# Reshaping a minibinder for a STAS domain

Our target is a STAS domain-containing protein from Spirulinales.

Target sequence: MEIKGDKYRVHYDPQTSTIDFQGSLRRMGIADYAPIEKLLENVVEQNPPLITLNLYDLKLLNSAGIRMLSKFVIRIRNQKNIRMIINGTKDSTWQDSSLKNLQRLMPPSHLELRLH

Starting minibinder: QTPEEEEELRRYDENQQRLLDLTIKKNAGKSDEELLRALDENGKRVLQVPTAAGAEALVEEVAQ

Backbone model:
């Protein structure tokens, strides 16, 4: 499954259960995120034991995007049988702060944040 | 495209992130519905603000 925009790409690999975000989602409103939100919901509905969220190549995510990720983390928490790994980078100011706040939404045993 | 325009965008993006970080922090102990409503409301509010200074003022309002 893959969503492409002008400056960004979102791809899911079911063999590794990895969702990969690349590029910049600066000028996206809430409605513009709907295809990505559908991809995320389809992944959760497949009920994998582990979801890896790869954000290392995500340069920018706007406020609507942070809202979307927050909803996704809550959705996984409520499923209760899915663990999550988030790969990000310390080189990005928004990732260091925002991903630590997302981590607050999930039990530590079910989410591992990896900042590279 | 000018250095001034790029700095304005950077400040605006930074304050968007600060607002949503504060929203999560202030609402993390509440129900999922209340947290999601707060994220939706504050996310919409910041998108309606055209300047970094306006976004900063909104952050200060929410921080109180």
């Amino acid at each position: 499954m893959e969503i492409k925009g002008d400056k960004y790409r979102v791809h899911y690999d079911p063999q590794t259960s990895t969702i990969d975000f690349q590029g910049s989602l600066r000028r996206m409103g809430i409605a513009d995120y709907a295809p990505i939100e559908k991809l995320l919901e389809n992944v959760v509905e497949q009920n994998p034991p582990l979801i890896t969220l790869n954000l290392y190549d995500l340069k920018l995510l706007n406020s609507a995007g942070i809202r979307m990720l927050s909803k996704f983390v809550i959705r996984i928490r409520n499923q209760k049988n899915i663990r999550m790994i988030i790969n990000g980078t310390k080189d990005s100011t928004w990732q260091d702060s925002s991903l630590k706040n997302l981590q607050r939404l999930m039990p530590p045993s079910h989410l591992e944040l990896r900042l590279h | 495209q000018t250095p001034e325009e790029e700095e304005e965008l950077r400040r605006y993006d930074e304050n968007q992130q600060r607002l949503l970080d504060l929203t999560i922090k202030k609402n993390a102990g509440k129900s999922d519905e209340e947290l999601l409503r707060a994220l939706d409301e504050n996310g919409k509010r910041v998108l309606q603000v055209p300047t970094a200074a306006g976004a900063e003022a909104l952050v200060e309002e929410v921080a109180q």

Every structure and binding outcome here was predicted by computation, and none was measured at the bench.

## The binder's first two helices

Let's begin with Q16E, in the binder's first helix. The starting design had no reliable placement on the target, so we cannot say what Q16 touched. Predicted binding after Q16E was about the same. The variant could not be placed either, and the starting design remained the parent, the best design so far.

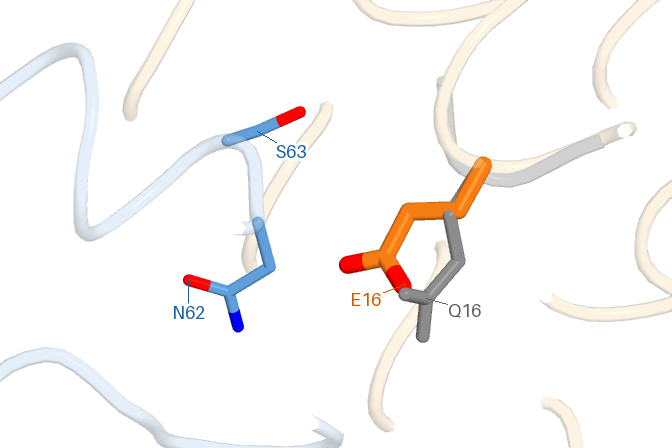
Q16E near target N62 and S63, with the old binder laid onto the new pose; close-ups show old side chains in gray, new in orange and target residues in blue. These views use one predicted model apiece and draw its polar contacts as dashes; the text counts only contacts that most of the models share.

Round two paired Q16T with D21H, both in the first helix and with unknown contacts. Bearing these substitutions, the binder was predicted to bind with roughly unchanged strength. Its position stayed uncertain, and neither was kept.

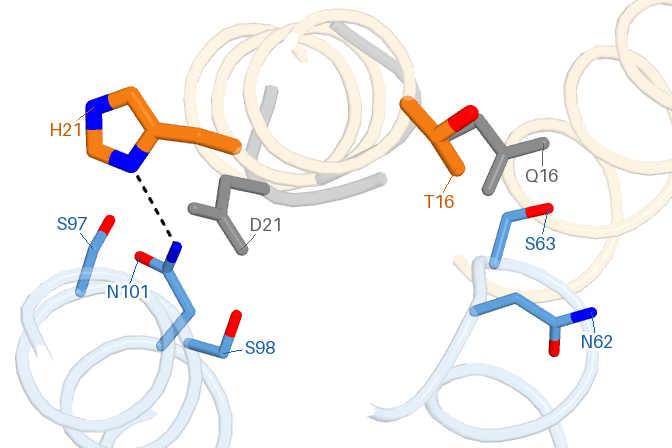
D21H and Q16T with target N62, S63, S97, S98 and N101.

Round three combined L9E in the first helix with D40E in the second, again with no known partners. When binding was assessed, this variant was predicted to bind far more strongly, and it became the parent. Now we had a defined complex: E9 formed a salt bridge with target R26, while E40 bridged to target R67 and rested against I30. Acids reaching two separate arginines plausibly anchored the binder, though we cannot divide the credit.

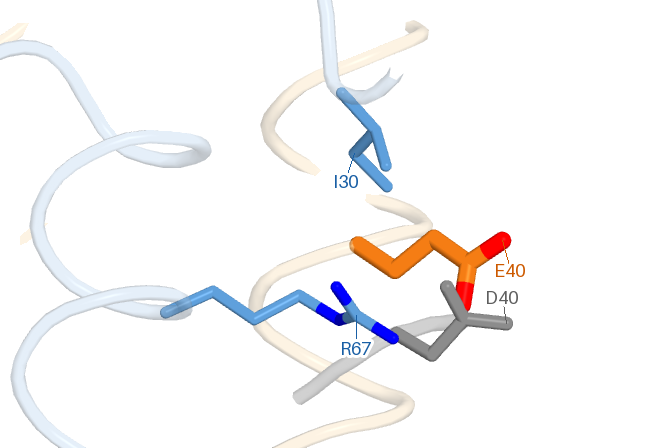
D40E with target I30 and R67.

## Around target S63, I66 and I74

Round four brought I24E and L36Q. In the first helix, I24 had grazed target I66, S98, N101 and L102; in the second, L36 had lain against target R67, S70 and K71. Computed against the parent, the outcome was strongly negative. The binder lost its defined placement, perhaps because polar groups had replaced hydrophobic ones at the interface.

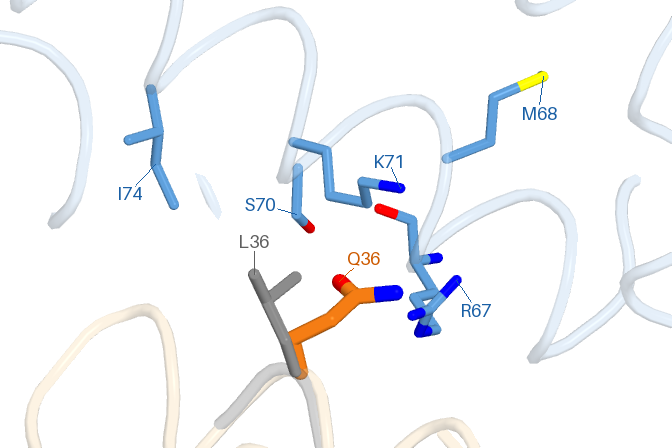
L36Q, laid onto the earlier design's pose, with target R67, S70, K71 and I74.

Next came L20W, at a first-helix leucine nestled against target S63, I66 and S98. With this variant, binding was expected to decrease. W20 contacted target I66, S98 and L102 and hydrogen-bonded to S70, but the binder shifted, suggesting that the ring was too bulky for the original fit.

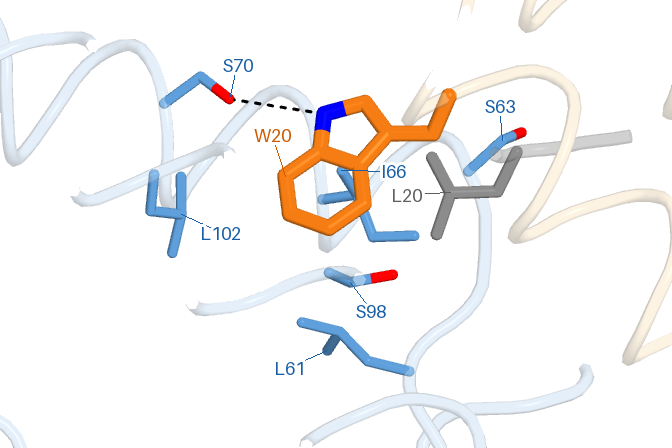
L20W with target S63, I66, S70, S98 and L102.

Round six changed that same leucine with L20K and added V49A, at a loop residue that had brushed target R27. Predicted binding afterward was about the same, so the parent stayed. K20 lay against target I66 and hydrogen-bonded to S98, while A49 had no lasting partner. Lysine's flexible hydrocarbon stem may have stood in for leucine.

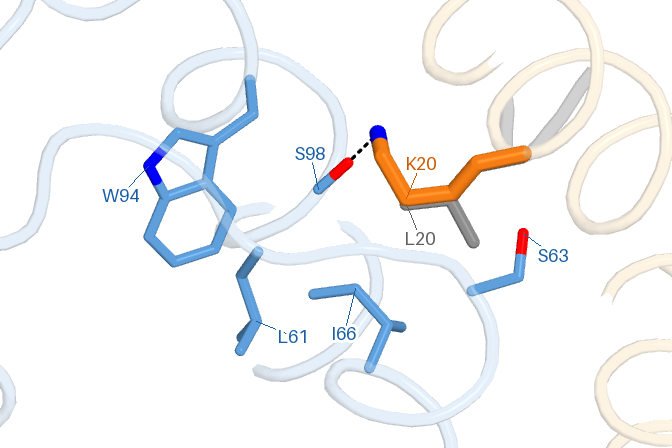
L20K with target S63, I66, W94 and S98.

Round seven returned to Q16E, with Q16 now resting against target N62. Bearing this substitution, the binder was predicted to bind far more strongly, and it became the parent. E16 only skimmed target N62 and S63, and binder L47 gained a backbone hydrogen bond to target R27. Those contacts hardly explain so large a gain. But recall that this substitution did nothing at first: it apparently needed the acids from round three, one or both.

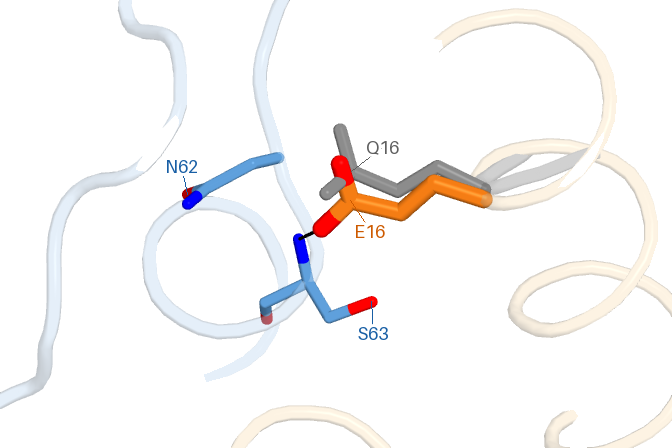
Q16E with target N62 and S63.

Round eight put D32V and K44Y into the second helix. D32 had contacted target I74 and formed a salt bridge with R77; K44 had grazed target I30. On assessment, the variant was predicted to bind far less strongly than the parent. V32 met target L105 instead, Y44 found no stable partner, and binder L47 lost its hydrogen bond. The missing salt bridge is a likely cause, although neither substitution was tested alone.

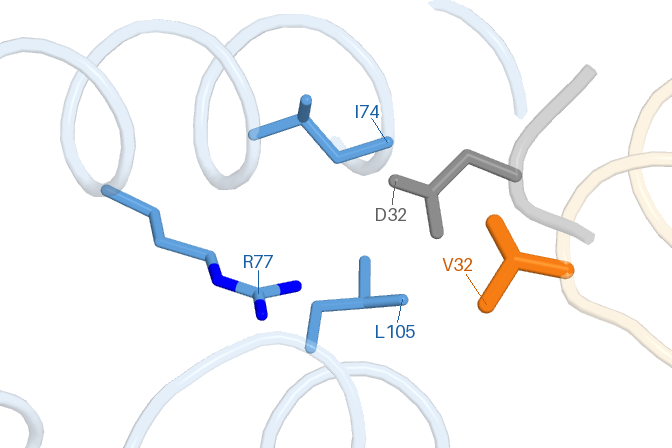
D32V with target I74, R77 and L105.

Then came L36S, at the leucine now lying across target S70, K71 and I74. The computed outcome was strongly negative for binding. S36 merely brushed target I74, the binder moved, and its E9, Y12 and D13 lost packing contacts. The leucine's hydrophobic bulk seems to have helped seat both helices.

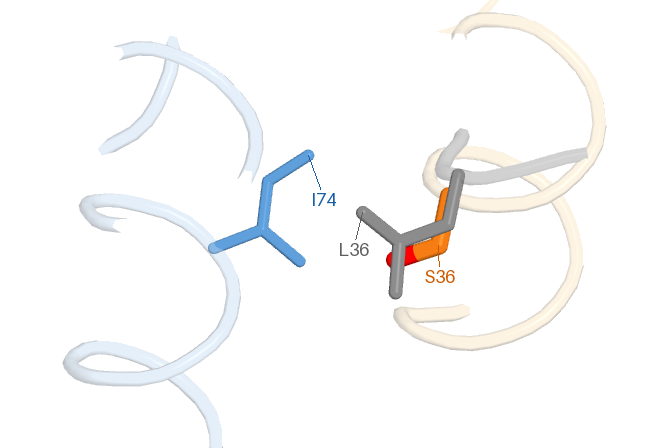
L36S with target I74, the old binder laid onto the new pose.

Round ten joined E16F to V59A. E16 had lightly touched target N62 and S63, whereas V59, in the third helix, had no regular partner. Binding was expected to fall sharply relative to the parent. No reliable complex emerged. A large nonpolar ring beside polar target residues is the likelier culprit, though V59A cannot be excluded.

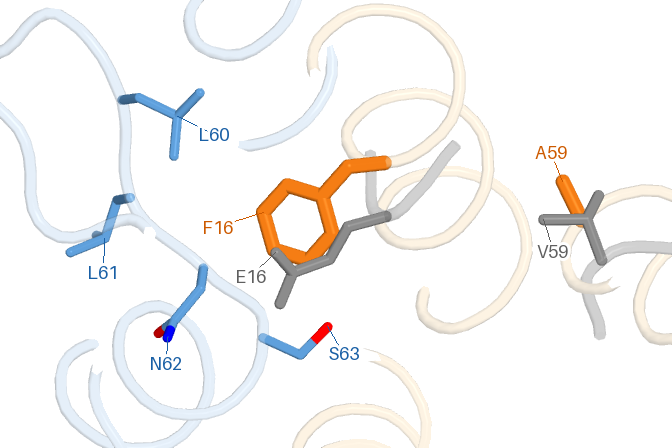
E16F and V59A with target L60, L61, N62 and S63.

Round eleven introduced Q17P and L47Q. Q17, in the first helix, had contacted target L60 and W94 and hydrogen-bonded to the L61 backbone. L47, in the second, had held target R27 through packing and a backbone hydrogen bond. Predicted binding afterward was far weaker. The binder shifted and both bonds vanished, leaving P17 against target I66 and W94, and Q47 skimming target M28 and N62 through A64. Proline may have distorted the helix, but either change could have contributed.

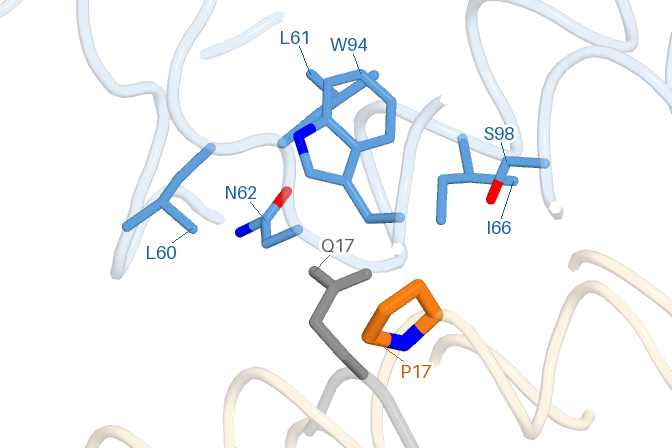
Q17P with target L60, L61, I66 and W94.

## Beside target I30 and R67

Round twelve was G43V, at a second-helix glycine that had scarcely reached target S63. Carrying valine, the binder was predicted to bind more strongly, and this became the parent. V43 fitted against target I30, S63 and A64. Binder E16 now packed against and hydrogen-bonded to target S63, although binder L47 lost its backbone bond. Valine probably filled space that glycine had left empty.

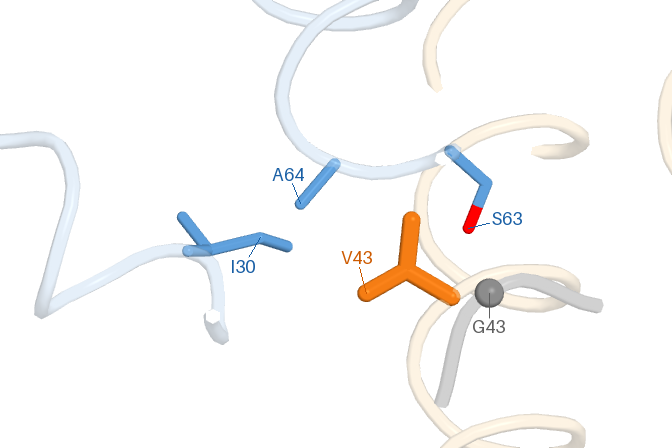
G43V with target I30, S63 and A64.

On the same helix came L35V and L39Y. L35 had grazed target L105, and L39 had leaned on target R67. Assessed against the parent, the variant was predicted to bind far less strongly. V35 lost contact, Y39 moved to target I66, and binder E40 and D32 came away from target I30 and I74, respectively. The larger tyrosine may have unseated the helix, though its effect was not isolated.

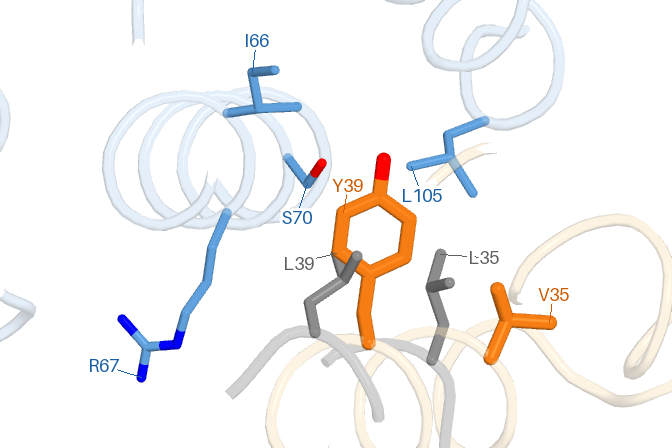
L39Y and L35V with target I66, R67, S70 and L105.

## The rim and center of the interface

Round fourteen was E8D, at a first-helix position with no persistent target contact. The computed outcome was essentially flat, and the parent stayed. D8 found no partner either, so shortening this acid presumably mattered little.

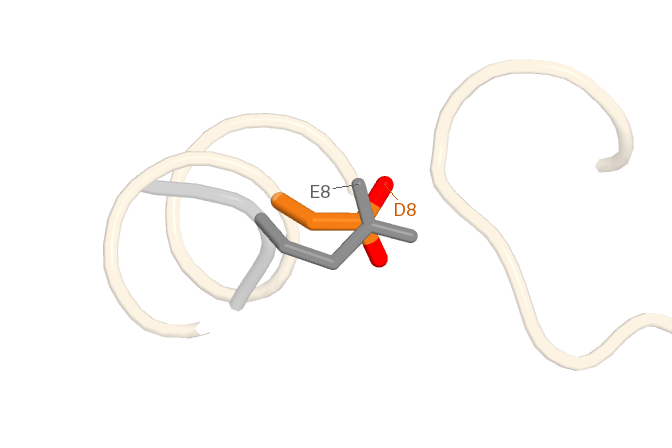
E8D, with no target residue close enough to be drawn.

Round fifteen combined E16T and L20R. E16 had sat against target N62 and S63, hydrogen-bonding to the serine's backbone and side chain; L20 had contacted target S63 and I66. Binding was expected to drop steeply. R20 kept the leucine's partners, but T16 only brushed target S63, which points to the lost hydrogen bonds without proving them responsible.

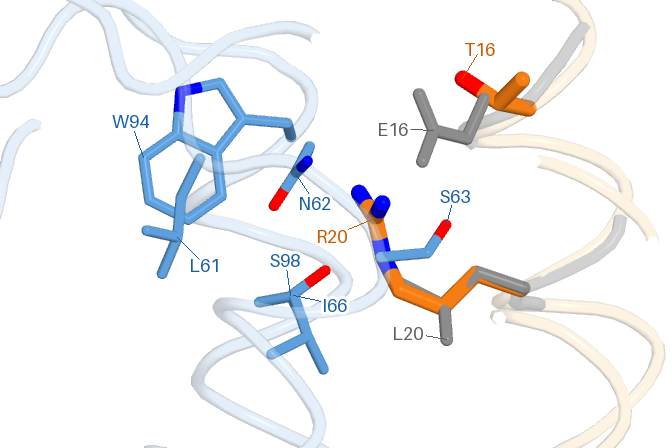
L20R and E16T with target N62, S63, I66 and S98.

Next were E4A and L22E, at first-helix positions that had no steady hold on the target. Predicted binding afterward was about the same, and neither was kept. Binder L20 lost its packing against target S63, but both new residues stayed clear of the interface, probably explaining the tolerance.

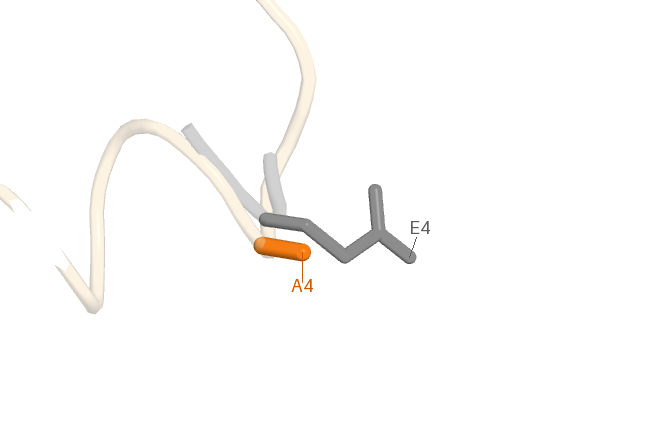
E4A, with no target residue near enough to show.

Round seventeen was P50Q, at a loop residue whose backbone had hydrogen-bonded to target R27. Bearing glutamine, the binder was predicted to bind with much the same strength, and the parent stayed. The bond survived, presumably because it did not depend on the side chain.

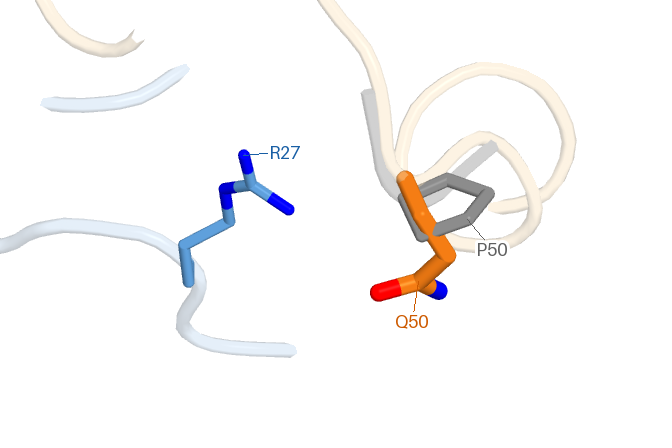
P50Q with target R27.

Round eighteen paired Y12K with L39F. Y12, in the first helix, had rested on target R27, and L39 on target R67. On assessment, predicted binding was far weaker than the parent's. K12 had no lasting contact, F39 moved to target S70, and binder E40 again left target I30. A lysine near arginine, another ring at position 39, or both could be responsible.

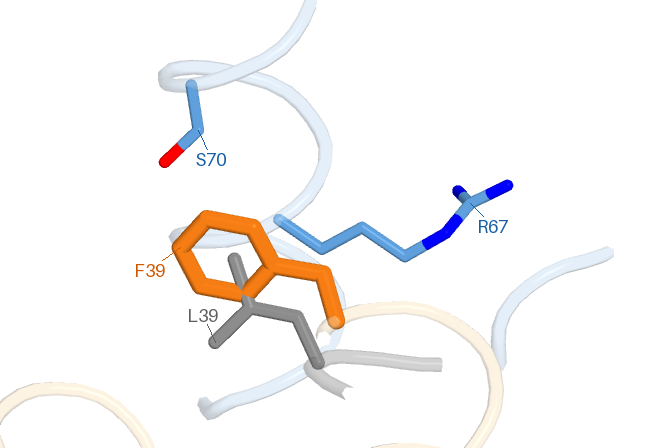
L39F with target R67 and S70.

Round nineteen was E16I, replacing the glutamate that lay against target N62 and hydrogen-bonded to S63. Computed against the parent, the outcome was strongly negative, and the binder could no longer be placed reliably. Isoleucine's side chain cannot accept hydrogen bonds, and this site appears to prefer a charged acceptor with glutamate's reach.

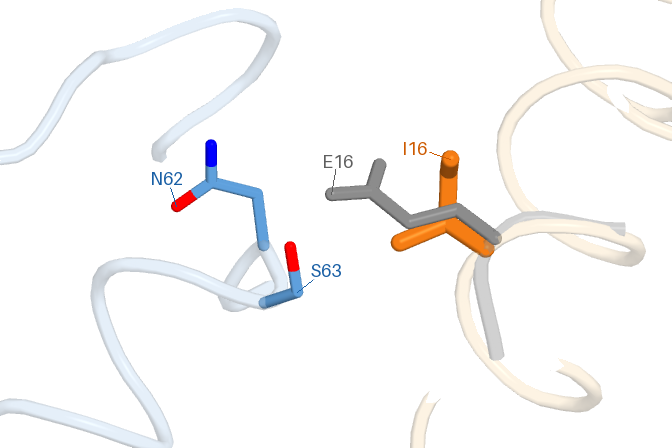
E16I, laid onto the earlier design's pose, with target N62 and S63.

## The whole interface

The best design overall came from round twelve. It carried L9E, Q16E, D40E and G43V, had a well-defined modelled interface, and was predicted to bind far better than the start.

Final sequence: QTPEEEEEERRYDENEQRLLDLTIKKNAGKSDEELLRALEENVKRVLQVPTAAGAEALVEEVAQ

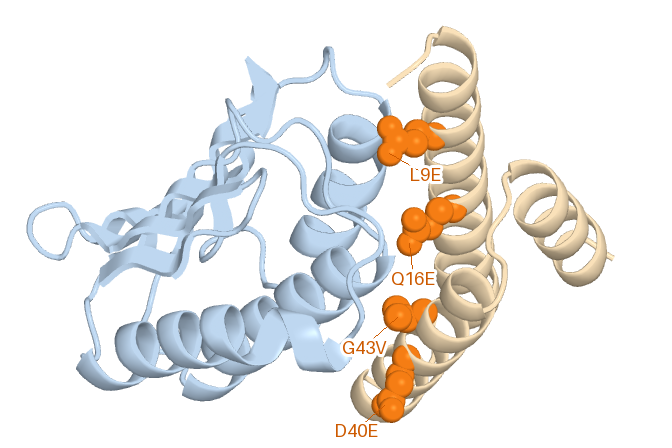
The final complex, with the target pale blue, the binder pale orange and side chains that differ from the start as orange spheres.

So what does this target want? The predictions favor glutamates at binder positions 9 and 40, tested as a pair, facing target R26 and R67. With those present, they favor glutamate at 16 beside target N62 and S63. They also favor compact hydrophobic packing: valine at 43 against target I30, S63 and A64, and leucine at 36 across target S70, K71 and I74.

Less certainly, because the evidence came from paired substitutions, they favor keeping binder D32 for its salt bridge, Q17 for hydrogen bonding, and Y12, L39 and L47 for packing against target arginines. Binder positions 4, 8, 22, 49 and 50 tolerated the changes tried. The predictions argue against short or nonpolar side chains at 16, polar ones at 36, tryptophan at 20 and, more tentatively, aromatic rings at 39.